How does a nanobody grip a mostly helical surface where leucine and valine lie among acidic, basic and amide side chains? It has to cover the greasy groups without stranding the polar ones away from water. That is the problem posed by this site on a DUF2383 domain-containing protein from Cupriavidus. All structures and binding effects here are computed rather than measured, so they may be mistaken.

Target sequence: MLAALGDLAALCGQALEAASVSAADPQLRALLIHRANLQRRAAADLSQRAAGAPGAAPQGDGAAHRERPGDTPLQLACRRAGRSVAACGALLRGELDDPMLRPWLIRYYHEAADLLRVLEQLTREQYPATTRRSPSRPTVNRPLPHR

Starting nanobody: QVQLQESGGGLVQAGGSLRLSCAASGNVSSIYATGWYRQAPGKERELVASILRNGVALYADSVKGRFTISRDNAKNTVYLQMNSLKPEDTAVYYCAAAAGKRSLTQLLRPEYYDYWGQGTQVTVSS

What does tyrosine in place of Arg109, in the binder's CDR3 loop, do?

Prediction: It is expected to help. Arginine only grazes target Asp25 and Gln27, whereas tyrosine rests against both and hydrogen-bonds to Asp25. A flat ring tipped with a hydroxyl seems to suit this polar edge. The mutant becomes the best design so far.

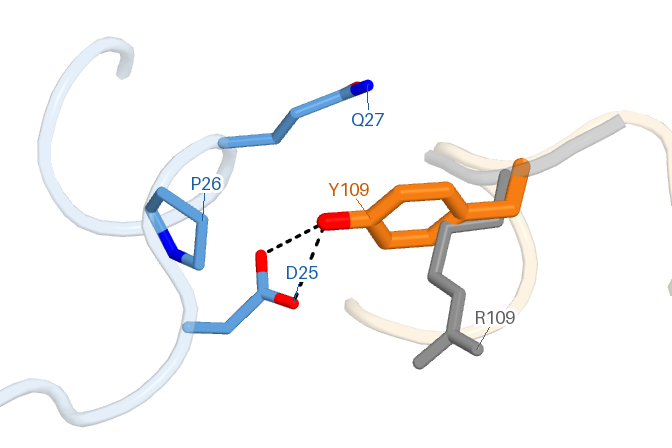
Tyrosine (orange) in place of Arg109 (gray), with target Asp25, Pro26 and Gln27 in blue. Here and below, any dashes link polar atoms that lie close in one sampled model; the discussion ignores those that don't recur across predictions.

Suppose we add valine in place of Leu104 and asparagine in place of Asp114, both in CDR3?

Prediction: Predicted affinity rises, and both are carried forward. Like leucine, valine touches target Gln121 and Leu122 and makes a backbone hydrogen bond to Glu125, but it trades packing against Val118 for packing against Glu125. Binder residue 114 has no lasting contact in either form. Elsewhere, binder Leu58 picks up Val118, binder Lys64 regains a salt bridge to target Glu111, and binder Leu108 leaves target Leu28. Neither substitution can be credited alone.

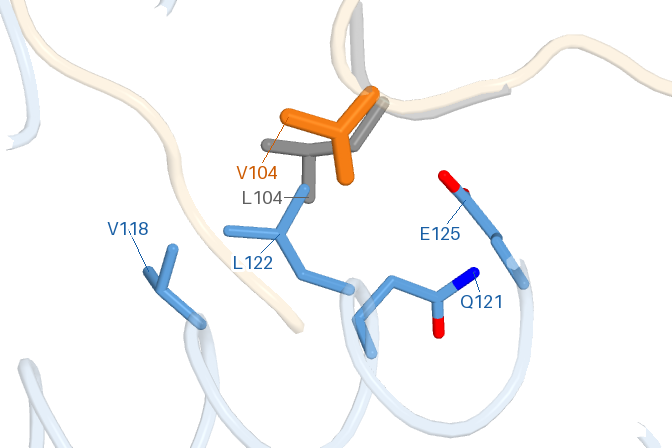
Valine in place of Leu104, with target Val118, Gln121, Leu122 and Glu125.

What about arginine in place of Ala57 in CDR2, with valine in place of Ala99 in CDR3?

Prediction: This is a far poorer predicted binder than the best design so far. Ala57 lightly brushes target Val118, and Ala99 has no regular partner. The mutant cannot be placed reliably on the target, so there are no new contacts to interpret.

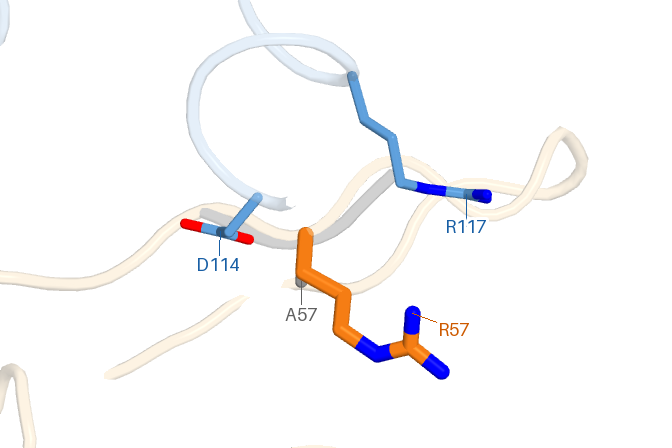
Arginine in place of Ala57, laid onto the earlier pose beside target Asp114 and Arg117.

How does the binder fare with phenylalanine in place of Ser29 in CDR1 and threonine in place of Ser103 in CDR3?

Prediction: Predicted affinity holds about level. Residue 29 stays out of the interface, while threonine, with its extra methyl group, leans on target Glu125, which serine only skims. The closer contact brings no evident net gain, and both serines stay.

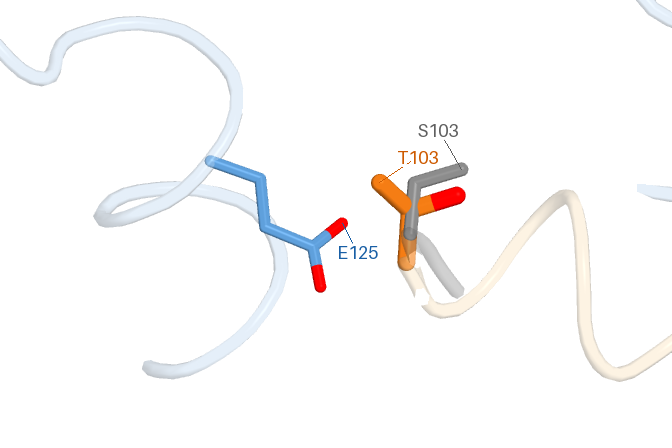
Threonine in place of Ser103, with target Glu125.

What follows from arginine in place of Lys101, in CDR3?

Prediction: Little change in binding is expected. Neither positive side chain engages the target steadily. The pose shifts, binder Leu108 reaches target Leu28, and binder Lys64 loses a salt bridge to target Asp114. These changes may cancel or may simply matter little. Lys101 remains.

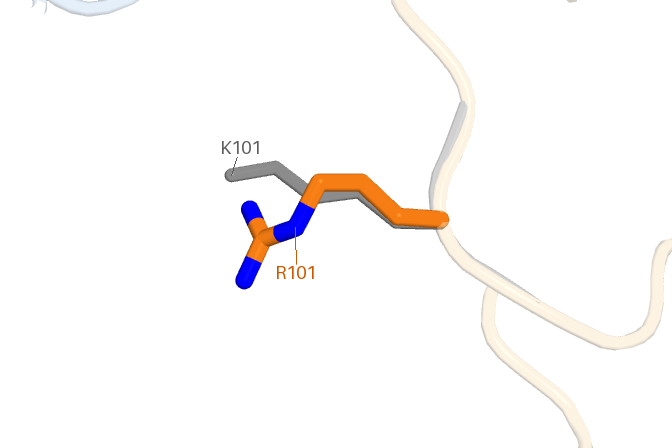
Arginine in place of Lys101, with the old binder laid onto the new pose.

What happens with glutamate in place of the binder's Tyr109?

Prediction: Predicted affinity falls steeply. Tyrosine lies against target Asp25 and Gln27, but the mutant has no dependable pose. A likely reason is that glutamate removes both the ring and the hydrogen-bond donor while bringing negative charge toward Asp25.

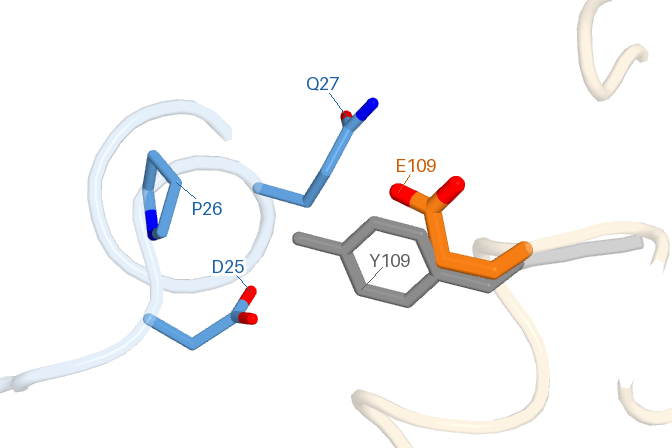
Glutamate in place of Tyr109, laid onto the earlier pose beside target Asp25, Pro26 and Gln27.

And glutamate in place of Tyr32 in CDR1, together with threonine in place of Val56 in CDR2?

Prediction: The pair is expected to hurt badly. Tyr32 just reaches target Gln121, while Val56 nestles against Arg117, Val118 and Gln121. The mutant's placement is uncertain. Threonine resembles valine in shape but may put a hydroxyl where a methyl is preferred, though the new charge at 32 could equally be responsible.

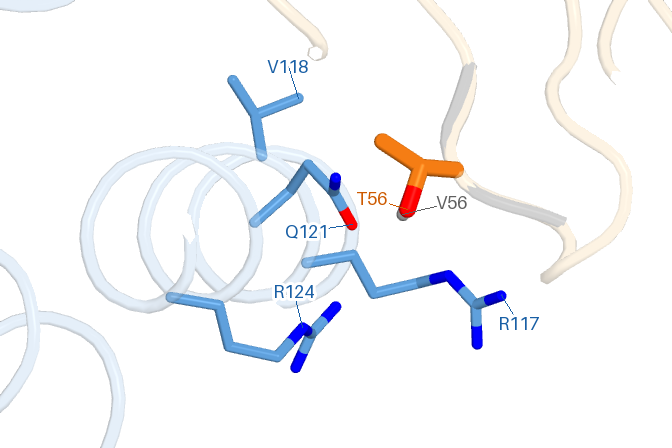
Threonine in place of Val56, laid onto the earlier pose beside target Arg117, Val118, Gln121 and Arg124.

What does arginine in place of the binder's Ala57 do by itself?

Prediction: The mutant is a much poorer predicted binder. Alanine's faint contact with target Val118 gives way to a complex with no trustworthy arrangement. Arginine is therefore enough to do the damage without Val99, perhaps through its bulk or through repulsion from target Arg117.

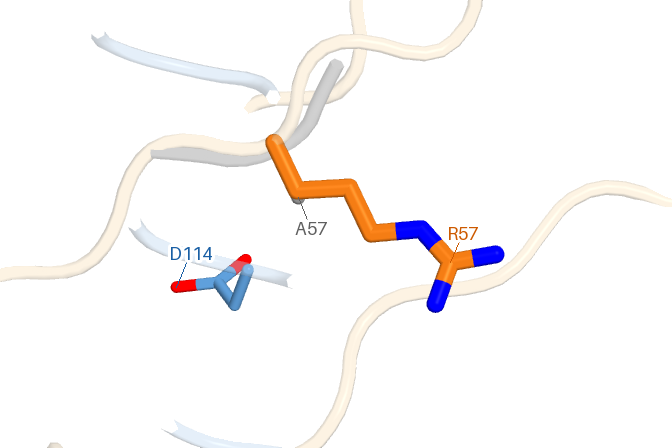
Arginine in place of Ala57, laid onto the earlier pose beside target Asp114.

What should we expect from asparagine in place of Tyr59, in CDR2?

Prediction: Predicted affinity falls. Neither residue keeps contact with the target, so the effect is presumably indirect. Binder Lys64 loses its salt bridges to target Glu111 and Asp114, although binder Leu108 gains target Leu28. The tyrosine may help position the nearby framework, and it stays.

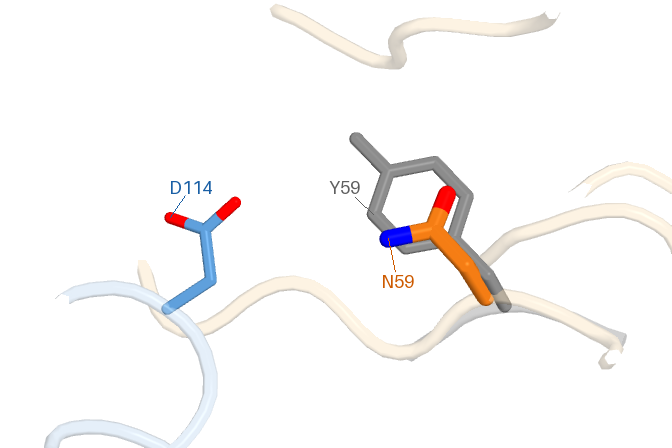
Asparagine in place of Tyr59, with target Asp114.

How does arginine in place of the binder's Tyr109 compare with the best design so far?

Prediction: It is expected to hurt. Arginine now forms a salt bridge with target Asp25, but the ring's snug fit against Asp25 and Gln27 is gone. Pairing charges apparently does not repay that loss, possibly because water competes well for both.

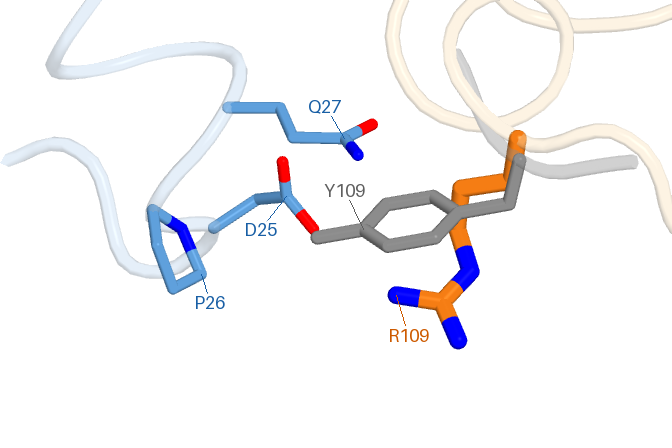
Arginine in place of Tyr109, with target Asp25, Pro26 and Gln27.

What comes of aspartate in place of Asn54, in CDR2?

Prediction: There is a large fall in predicted affinity. Asn54 hydrogen-bonds to target Gln121 and has a backbone hydrogen bond with Arg117, whereas no convincing pose emerges with aspartate. The two are similar in size, but a carboxylate cannot donate hydrogen bonds and is costlier to strip of water, which may explain the loss.

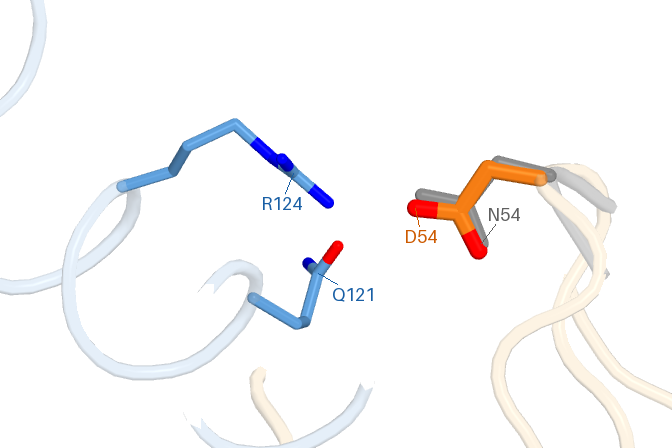
Aspartate in place of Asn54, laid onto the earlier pose beside target Gln121 and Arg124.

Suppose CDR3 carries phenylalanine in place of Thr105?

Prediction: This makes a far poorer predicted binder. Threonine sits against target Asp25. With phenylalanine the binder adopts a different pose, the ring meeting target Leu38, Ala42, Trp104, Arg107, Tyr108 and Glu111. The ring may not fit where threonine does, and its new contacts do not simply add to the old interface.

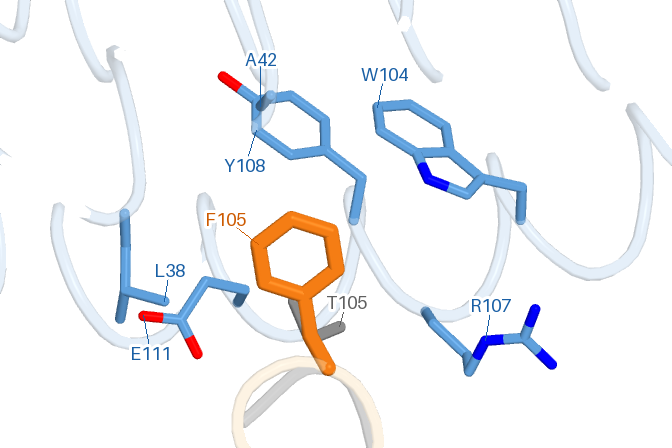
Phenylalanine in place of Thr105, with the old binder laid onto the new pose near target Leu38, Trp104 and Tyr108.

What is the effect of lysine in place of the binder's own Glu111, in CDR3?

Prediction: The mutant is a better predicted binder and becomes the best design so far. Neither side chain touches the target consistently. Binder Leu108 regains target Leu28, but that also happens in mutants that do not improve, so the contacts leave this result unexplained. Longer-range electrostatics or an effect on loop shape are possibilities.

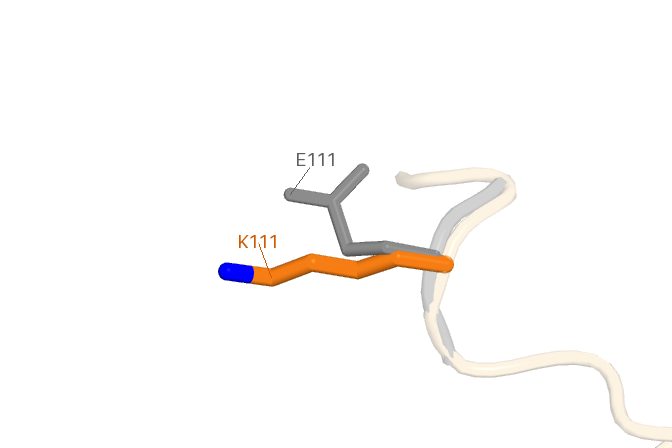
Lysine in place of the binder's Glu111, with no target residue close enough to draw.

With Lys111 kept, what does serine in place of the binder's Tyr109 do?

Prediction: Predicted affinity falls sharply. Serine only brushes target Gln27, losing tyrosine's packing and its hydrogen bond to Asp25. A hydroxyl seems of little use without the ring's reach and surface.

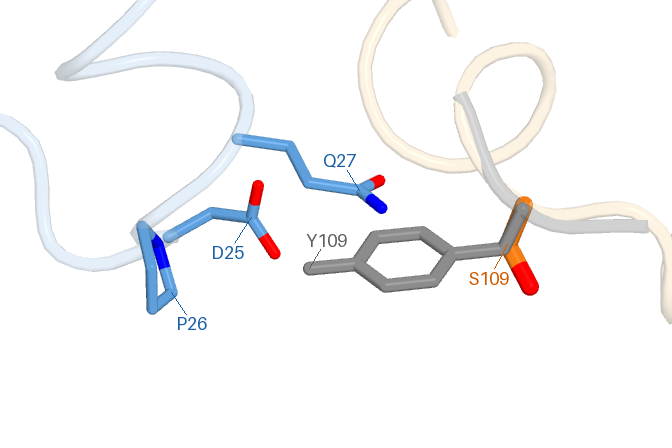
Serine in place of Tyr109, with target Asp25, Pro26 and Gln27.

And arginine in place of Tyr109, now that the binder carries Lys111?

Prediction: It is expected to hurt greatly. Arginine again offers a salt bridge to target Asp25 in exchange for tyrosine's hydrogen bond and its close fit against Asp25 and Gln27. The same trade costs more in this background, for reasons the contacts do not reveal.

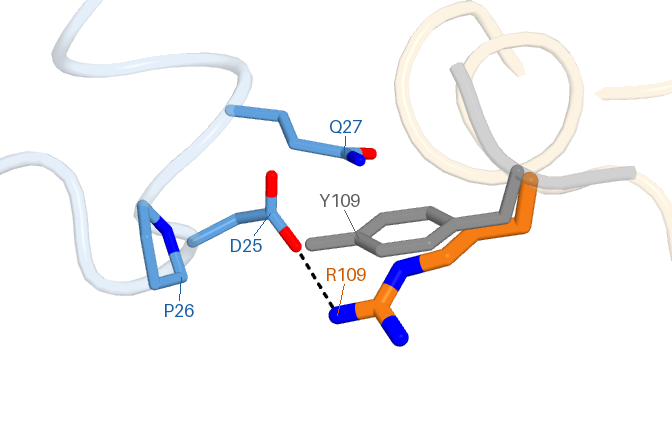
Arginine in place of Tyr109, beside target Asp25, Pro26 and Gln27.

The best design overall carries Val104, Tyr109, Lys111 and Asn114. It is a far better predicted binder than the starting nanobody, and its interface is modelled with confidence.

Final nanobody: QVQLQESGGGLVQAGGSLRLSCAASGNVSSIYATGWYRQAPGKERELVASILRNGVALYADSVKGRFTISRDNAKNTVYLQMNSLKPEDTAVYYCAAAAGKRSVTQLLYPKYYNYWGQGTQVTVSS

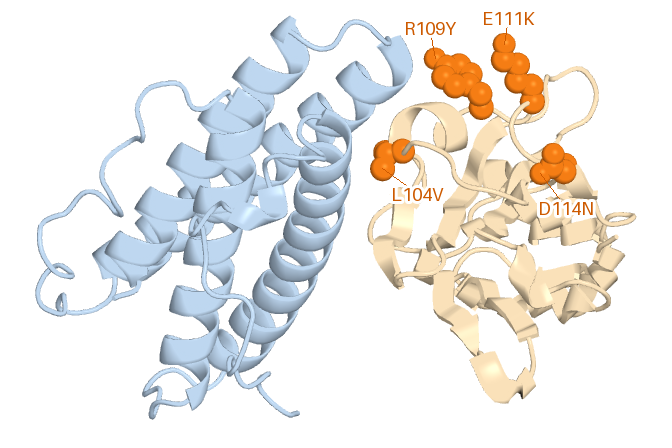
The final complex, with the target pale blue, the binder pale orange and side chains that differ from the start as orange spheres.

So what does this target want from a binder? The predictions most clearly favor tyrosine at binder position 109, with its ring against target Asp25 and Gln27 and a hydrogen bond to Asp25. They also favor compact Thr105 beside that same aspartate. Along the target helix from Arg117 to Glu125, the preferred design lays aliphatic Leu52, Val56, Leu58 and Val104, while its neutral Asn54 and Tyr32 hydrogen-bond to target Gln121. Binder Leu108 covers target Gln27 and Leu28, and framework Asp61 and Lys64 meet target His34, though these positions are not tested by substitution. Away from direct contact, the binder is predicted to do better with tyrosine at 59 and lysine at 111.

In the binder, the predictions disfavor glutamate, arginine or serine at 109, aspartate at 54, arginine at 57, phenylalanine at 105, and glutamate at 32 combined with threonine at 56. Charged as this site is, they mostly favor uncharged, closely fitting side chains where the loops meet it.